Designing a minibinder against a type II haloacid dehalogenase

The target is a type II haloacid dehalogenase from sordariomyceta, and the binder is a helical protein of 73 residues. Every structure and every effect on binding below is a model's prediction, with nothing measured in the laboratory.

Target sequence: MSNKKTIIAFDLYGTLLSTSSIAHELALHFGDEKAQSIAALWRRYQLEYTFRMNSMSLYKPFLEITHTSLYHALSEHKLSLSEADVGRIMNAYNSLTIFPDVSSGLENLAKDTEIIAHVFSNGTNEMVSESVNKSPQLSGFRQLFKELITVEEVECYKPHPKVYEHLVRKARGDVRREDREGVWLVSGNPFDIVGARAVGLQTCWVDRMGDGWMDRLGELASGGPHVVVKGVDEAVREIQRMSRS

Starting design: DIVEEYRSLQARVRGDDGDDAADFADMSPEERIRQVIILLKNAKNNGVDSETIDEVEALLERLLRQAEAEEAS

Predicted structure:
């Protein structure tokens, strides 16, 4: 029997799990308009900090990055929160819900015997485990994911090549060129798509905002996504279709 | 006992890890069916012996028949 099955590695935050509930928690303190602005800036600094950590060859856990960058976003808005309120906002990561398209996509995948699924995340082992196990909608699919793979295991953030090589090693046992064939990243994050493409993975970008692919860094590097979809359900269907040929 | 049967099959498919969160016993019929569908996928993906795959298939068929009988009554 051939042991070359297609692999789908799903990004977690912003791909399977929506972070929209975090803006709601901020809105309780600051109103809807400011909450949306703060949440957007917080996400930008959260990711920027991971890129800067990579550039400095340093690592701190994603939870600390997330916590510290919240204060940065609040300070830029000339706002503050008590330690207790920051704690409640940080706990929102333990109660994220799936996007509407995710359940049907994962139900389809559960019936597929030719594709192996993993989670692949910038989060810590603990963050990812709790997010999957404590989500009512996602916890019922825990056994669908063969591995919950994190960057904490190599102490380096996406899109560094090391993290995608780590994924391939976990999924295939080695990182040779042929081991990367049929390994797909499904991600809503453009930087993740470009990073995965640079190491030779197949890439499916989930266009969560509906604006189309706007990232231009790939033009200077590895190119854009192989496939663009509007949801995880479509991602699974497209990868199934391409795997049959 | 269906719960014991599921736990035995899960151990044979995923290996010996007592990670069964007391959840199968507490699941609805629909949730149990989902878990056994996933178990069947994992059995085929992991290349376990055909006897184990046959047992998982038989469990799934039994759960589906029980769910149909409950809806009819």
């Amino acid at each position: 029997m051939s042991n070359k099955k297609t692999i789908i590695a799903f990004d977690l935050y912003g791909t399977l799990l929506s972070t929209s509930s975090i803006a709601h928690e901020l809105a309780l303190h600051f109103g809807d308009e400011k909450a949306q602005s703060i949440a957007a800036l917080w996400r930008r600094y959260q990711l920027e900090y991971t890129f800067r950590m990579n550039s400095m060859s340093l690592y701190k856990p994603f939870l600390e990055i997330t916590h510290t960058s919240l204060y940065h976003a609040l300070s830029e808005h000339k706002l503050s929160l008590s330690e207790a309120d920051v704690g409640r906002i940080m706990n929102a990561y333990n109660s994220l819900t799936i996007f509407p398209d995710v359940s049907s996509g994962l139900e389809n995948l559960a019936k597929d015997t030719e594709i192996i699924a993993h989670v692949f995340s910038n989060g810590t082992n603990e963050m990812v485990s709790e997010s999957v196990n404590k989500s009512p909608q996602l916890s019922g699919f825990r056994q669908l994911f063969k591995e919950l793979i994190t960057v904490e295991e190599v102490e380096c953030y996406k899109p560094h090549p090391k993290v995608y090589e780590h994924l391939v090693r976990k999924a295939r046992g080695d990182v040779r060129r042929e081991d990367r064939e049929g390994v797909w990243l499904v991600s809503g994050n453009p930087f993740d798509i470009v990073g995965a493409r640079a190491v030779g993975l197949q890439t499916c970008w989930v266009d969560r905002m509906g604006d189309g692919w706007m990232d231009r860094l790939g033009e200077l590097a590895s190119g854009g996504p192989h496939v663009v979809v509007k949801g995880v359900d479509e991602a699974v269907r497209e990868i199934q279709r391409m795997s049959r040929s | 006992d269906i719960v014991e049967e599921y736990r035995s099959l899960q151990a044979r498919v995923r290996g010996d890890d007592g990670d069964d969160a007391a959840d199968f016993a507490d699941m609805s019929p629909e949730e149990r069916i989902r878990q056994v569908i996933i178990l069947l996928k994992n059995a085929k993906n992991n290349g376990v012996d055909s006897e184990t795959i046959d047992e998982v298939e038989a469990l799934l068929e039994r759960l589906l028949r029980q769910a149909e009988a409950e809806e009819a009554s």

The starting design lays its third helix, from R34 to N45, across two stretches of the target, E107 to I116 and G140 to L144. Its first helix adds R14, which reaches the target's Q143. Each step mutates the working design, the best so far, and mutations are carried forward only if they improve on it. Mutated residues always belong to the binder, and the partners they touch to the target.

Step 1. R34P + N45D. R34 forms a salt bridge with the target's E107 and rests on F141, while N45 hydrogen-bonds to the I115 backbone and touches I116. The pair is likely, relative to the working design, to be highly detrimental to binding. No reliable pose emerges. Proline may distort the helix, but the two effects cannot be separated.

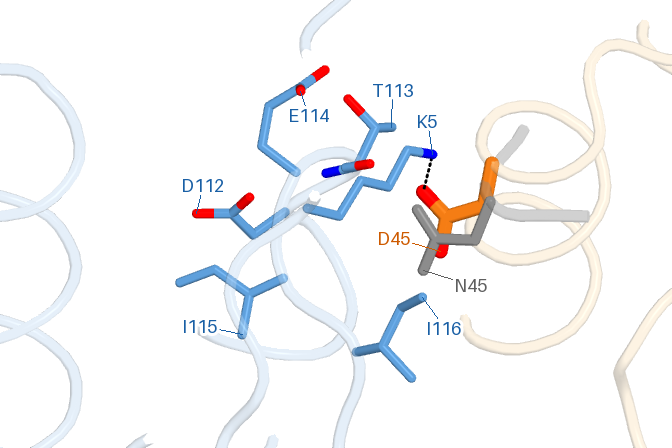
N45D near the target's T113, I115 and I116, with the old side chain gray, the new one orange and target residues blue. Dashes in these pictures mark polar contacts in a single prediction; the text follows the consensus of the predictions, so the two can differ.

Step 2. I37K + K41F. I37 lies against the target's A110 and K111. K41 hydrogen-bonds to the backbone of L109, D112 and I115, and also contacts A110 and L144. The variant is predicted to bind far more weakly, with no dependable placement. Phenylalanine cannot donate those hydrogen bonds, and lysine at 37 may repel K111.

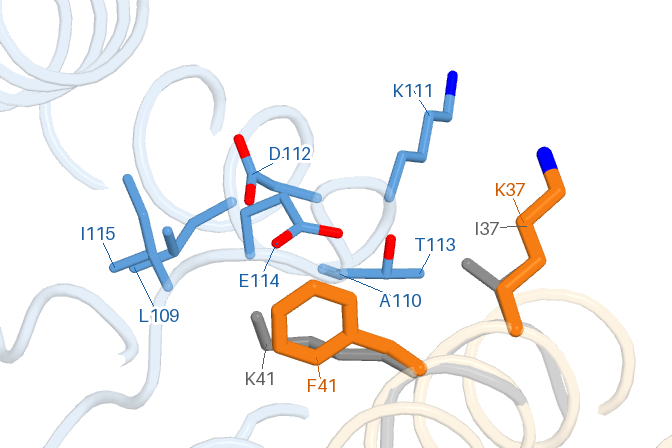
I37K + K41F, overlaid on the earlier pose, beside target residues L109 to I115.

Step 3. I38A. I38 nestles among the target's F141, Q143 and L144. The mutation is expected to weaken the complex greatly. The model cannot place the binder with confidence, probably because alanine is too small to cover this largely nonpolar patch.

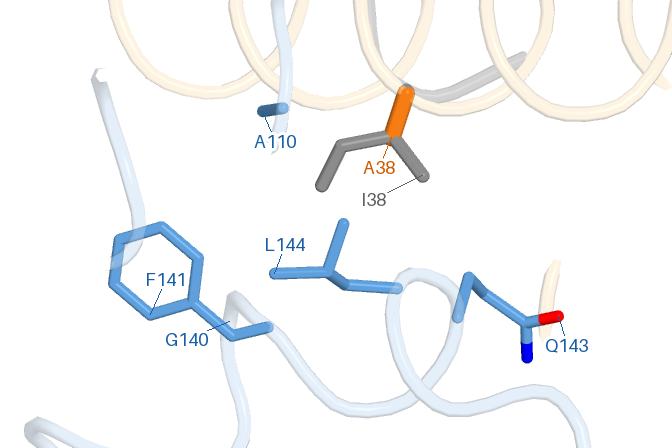
I38A, overlaid on the earlier pose, with the target's F141, Q143 and L144.

Step 4. R34Q. This changes only the arginine that meets the target's E107 and F141. In this binder, R34Q sharply reduces predicted binding, and the pose becomes uncertain. Glutamine may fall between two roles, offering neither a charge for E107 nor much nonpolar surface for F141.

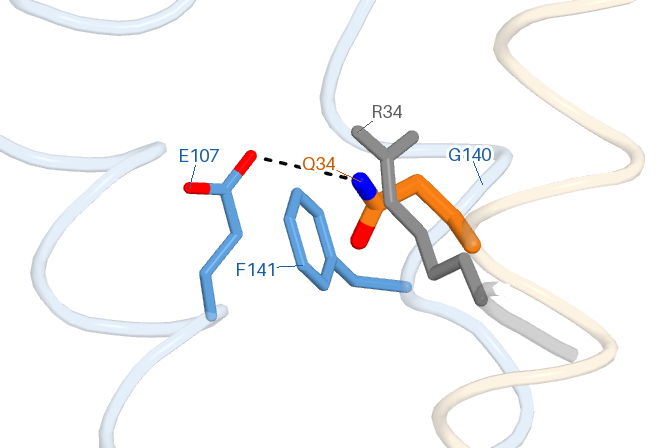
R34Q with the target's E107, G140 and F141.

Step 5. R34M + K41L. The mutations replace the salt bridge partner of the target's E107 and the lysine bonded to its backbone around D112. Together they are likely to be very damaging to binding. No convincing pose results. Leucine lacks the lysine's amino group, which could explain the loss whatever methionine does.

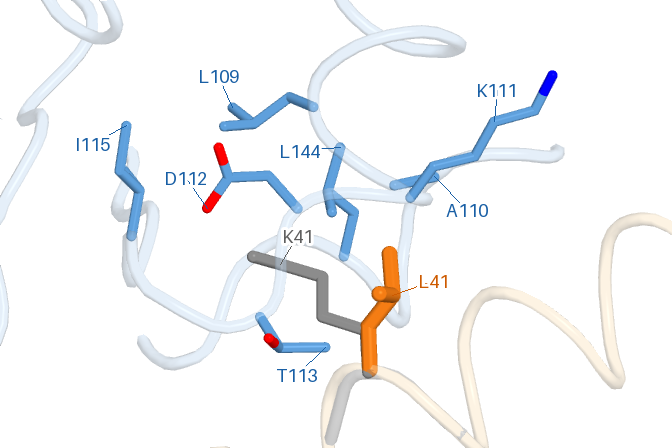
K41L, overlaid on the earlier pose, with the target's L109, D112, I115 and L144.

Step 6. I37E + N42S. I37 touches the target's A110 and K111, and N42 hydrogen-bonds to the Q143 backbone. Against the working design, the variant is predicted to bind much more weakly, and its position is unresolved. Glutamate puts a charge against A110 and serine may fall short of Q143, so either could be responsible.

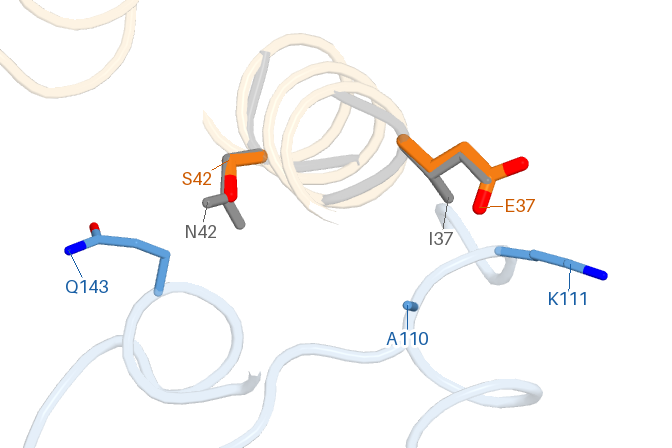
I37E + N42S, overlaid on the earlier pose, with the target's A110, K111 and Q143.

Step 7. K41I. K41 reaches the backbone of the target's L109, D112 and I115. Its replacement is expected to weaken the complex severely, and no trustworthy pose remains. This single mutation shows that the lysine matters in itself. Its long chain probably delivers an amino group to a cluster of backbone carbonyls, which a hydrocarbon cannot satisfy.

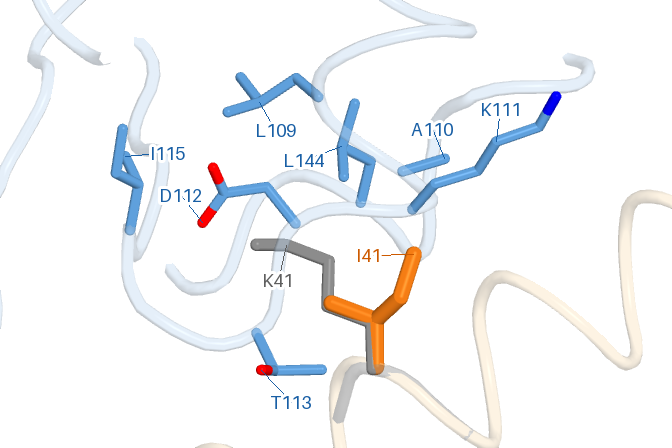
K41I, overlaid on the earlier pose, with the target's L109, D112, I115 and L144.

Step 8. N45W. N45 bonds to the target's I115 backbone and lies against I116. In this binder, N45W greatly reduces predicted binding. Tryptophan still touches I116 and reaches the target's K5, but the hydrogen bond is gone. The large ring may be too bulky to let the helix sit well.

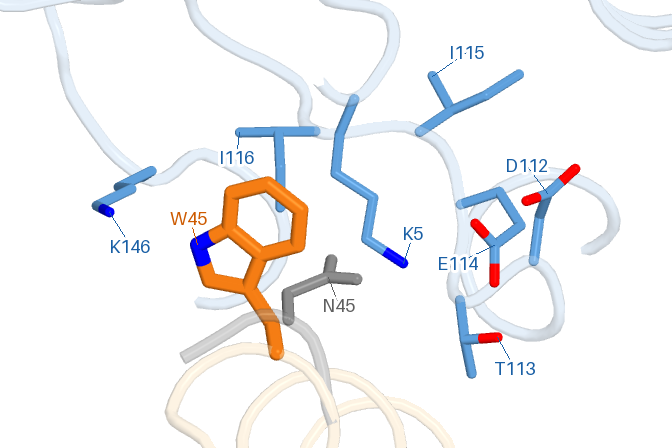
N45W with the target's K5, I115 and I116.

Step 9. K41S + N45E. Both original residues hydrogen-bond to the target's backbone, sharing I115 as a partner. The combination is likely to be strongly detrimental to binding, and it yields no reliable pose. Serine is polar but presumably too short to stand in for lysine. The effect of glutamate is not isolated.

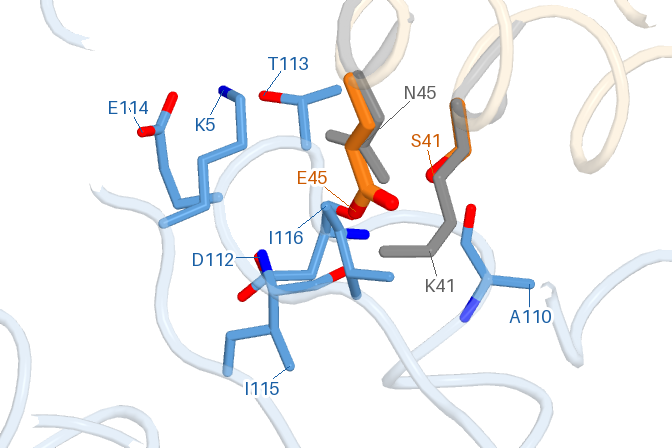
K41S + N45E, overlaid on the earlier pose, with the target's D112, I115 and I116.

Step 10. I37L. I37 covers the target's A110 and K111. The variant and the working design are predicted to bind about equally, so I37 stays. Leucine keeps the K111 contact but not that with A110, and the binder's N45 gains a hydrogen bond to the target's K5. A nonpolar side chain of the same size seems adequate here.

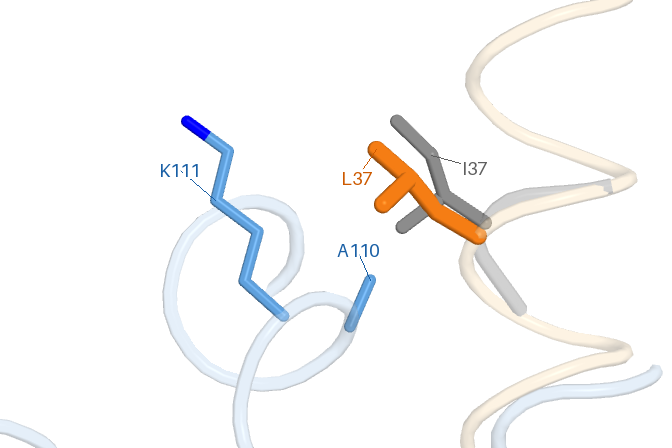
I37L with the target's A110 and K111.

Step 11. I38R. I38 sits on the patch formed by the target's F141, Q143 and L144. Arginine is expected to weaken the complex drastically, and the binder has no well-defined placement. A long, charged side chain probably suits this patch poorly, especially with the target's R142 nearby.

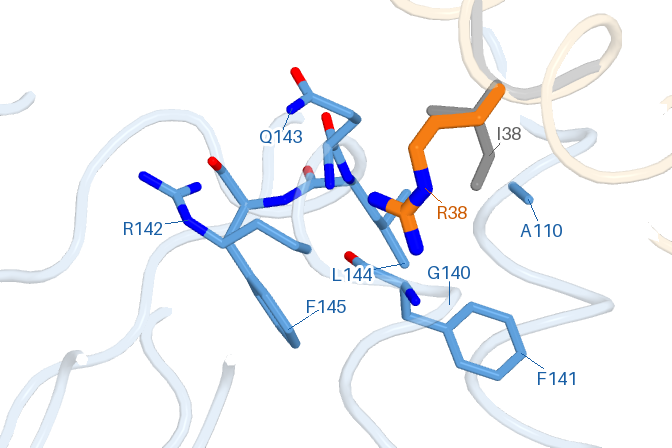
I38R, overlaid on the earlier pose, with the target's F141, R142, Q143 and L144.

Step 12. Q35N + I37L. Q35 hydrogen-bonds to the target's G140 backbone, and I37 contacts A110 and K111. The pair reduces predicted binding. N35 only grazes G140, and L37 only grazes A110. Since I37L alone is neutral, the likelier cause is Q35N, whose amide has a shorter reach.

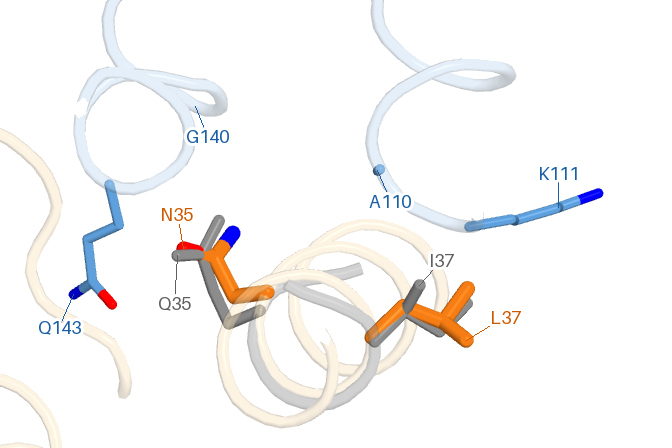
Q35N + I37L with the target's A110, K111 and G140.

Step 13. N46D. N46 makes only glancing contact with the target's K146. The mutation is likely to be beneficial for binding, and it enters the working design. D46 forms a salt bridge with K146, so the gain plausibly comes from adding a complementary charge with little change in shape. The binder's R14 also settles against K146 and gives up its hydrogen bond to the Q143 side chain.

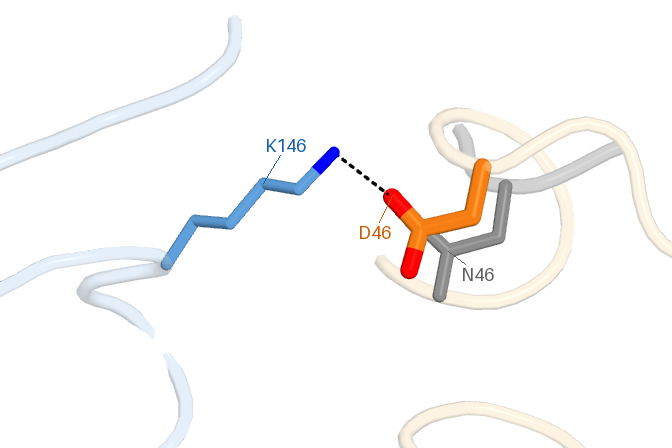
N46D with the target's K146.

Step 14. I38L + N45I. I38 contacts the target's F141, Q143 and L144, while N45 now touches T113 as well as I116 and bonds to the I115 backbone. Predicted binding is about the same, and neither mutation is kept. L38 trades F141 for A110, and I45 lies against the target's K5, T113 and I116. Elsewhere, the binder's Q10 loses a hydrogen bond to Q143, R14 leaves K146, and K41 no longer rests against L109. New nonpolar contacts may roughly offset the losses.

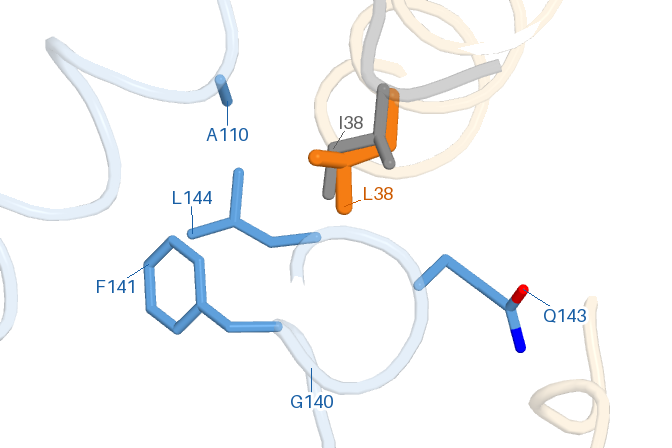
I38L with the target's A110, F141, Q143 and L144.

Step 15. R34L + I38L. R34 pairs with the target's E107, and both residues touch F141. The mutations are expected to leave the strength of the complex essentially unchanged, and are set aside. L34 keeps the F141 contact, and L38 again shifts toward A110. The contacts of Q10, R14 and K41 lost in step 14 are lost here too, although R14 regains its bond to Q143. The E107 salt bridge appears dispensable in this setting, perhaps because leucine covers F141 better than glutamine can.

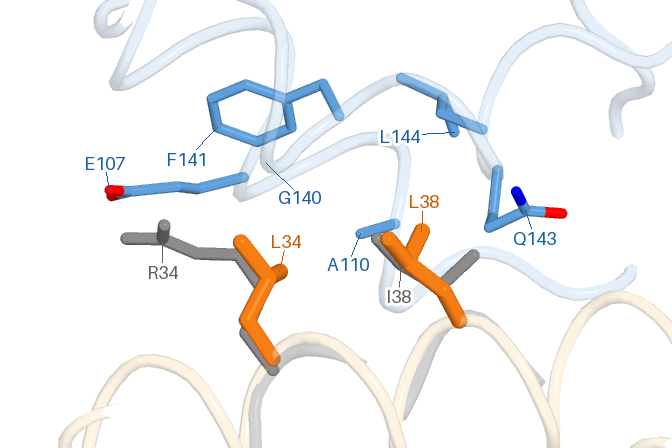
R34L + I38L with the target's E107, A110, F141 and L144.

Step 16. D20V + R34L. D20, in the second helix, hydrogen-bonds to the target's Q143, and R34 meets E107 and F141. In this binder, the pair boosts predicted binding, and both mutations join N46D in the working design. V20 scarcely reaches Q143, and L34 rests on F141. The contacts do not explain the gain, and neither mutation can be credited alone.

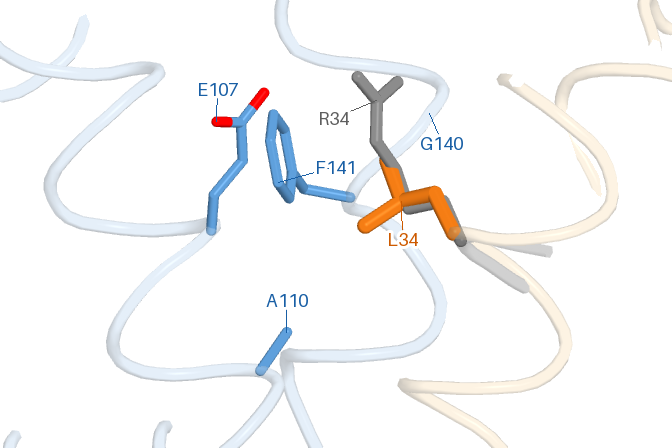
R34L with the target's E107, G140 and F141.

Step 17. Q10S + K41L. Q10 hydrogen-bonds to the target's Q143, and K41 to the backbone of L109, D112 and I115. The pair is likely to be highly detrimental to binding, with no credible pose. Step 7 points to the missing lysine, since Q10's bond disappears in steps 14 and 15 without a net cost.

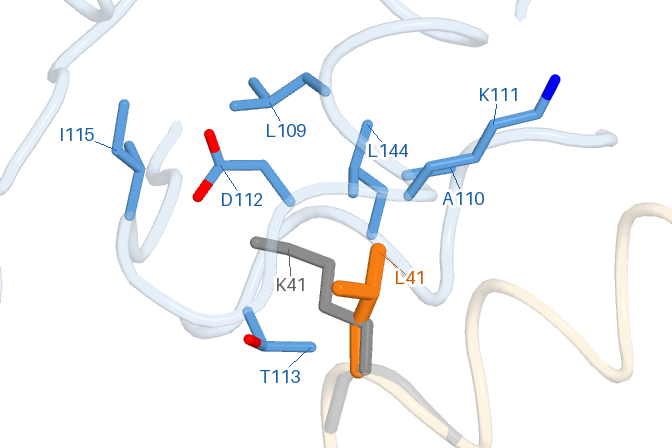
K41L, overlaid on the earlier pose, with the target's L109, D112, I115 and L144.

Step 18. R14Y + N45I. R14 bonds to the target's Q143 backbone and leans on K146. N45 bonds to the I115 backbone and touches T113 and I116. The variant is predicted to bind more tightly than the working design, and both mutations are kept. Y14 lies against Q143 and I45 against T113 and I116, while Q10's bond to Q143 and K41's nonpolar contact with L109 lapse. Isoleucine may suit its nonpolar neighbor, and tyrosine removes a positive charge near the target's R142 and K146, but their shares are unknown.

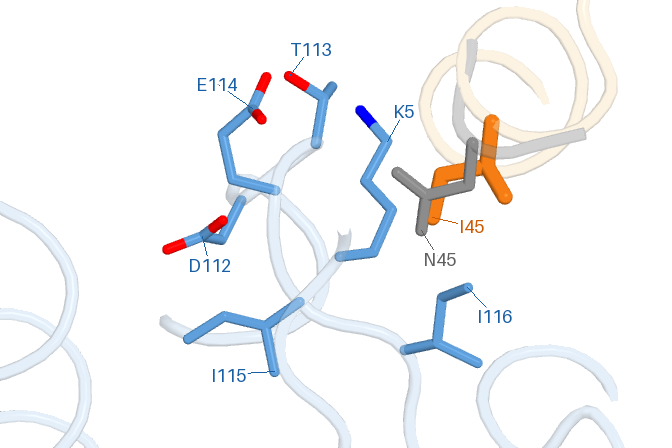
N45I with the target's T113, I115 and I116.

The best design overall carries R14Y + D20V + R34L + N45I + N46D. It is predicted to bind far better than the start, and its interface is modelled with confidence.

Final design: DIVEEYRSLQARVYGDDGDVAADFADMSPEERILQVIILLKNAKIDGVDSETIDEVEALLERLLRQAEAEEAS

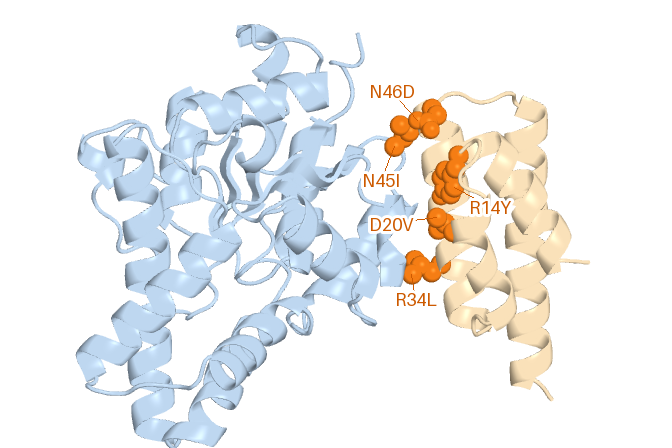
The final complex, with the target pale blue, the binder pale orange and the side chains that differ from the start as orange spheres.

Against this target, the predictions favor a helix anchored by K41, whose amino group bonds to the backbone of the target's L109, D112 and I115. Around it they favor medium-sized nonpolar side chains: isoleucine or leucine at 37 against A110 and K111, and isoleucine at 38 against F141, Q143 and L144. Q35 supplies the reach to bond with the target's G140 backbone, N42 bonds to the Q143 backbone, and aspartate at 46 pairs with K146. Leucine at 34 on F141, isoleucine at 45 on T113 and I116, and tyrosine at 14 on Q143 are also favored, though each is tried only alongside another mutation, as is V20.

The predictions argue against replacing K41, against alanine or arginine at 38, and against glutamine at 34 or tryptophan at 45. On the weaker evidence of paired mutations, they also discourage proline at 34, a charge at 37, an acid at 45, and shorter side chains at 35 or 42.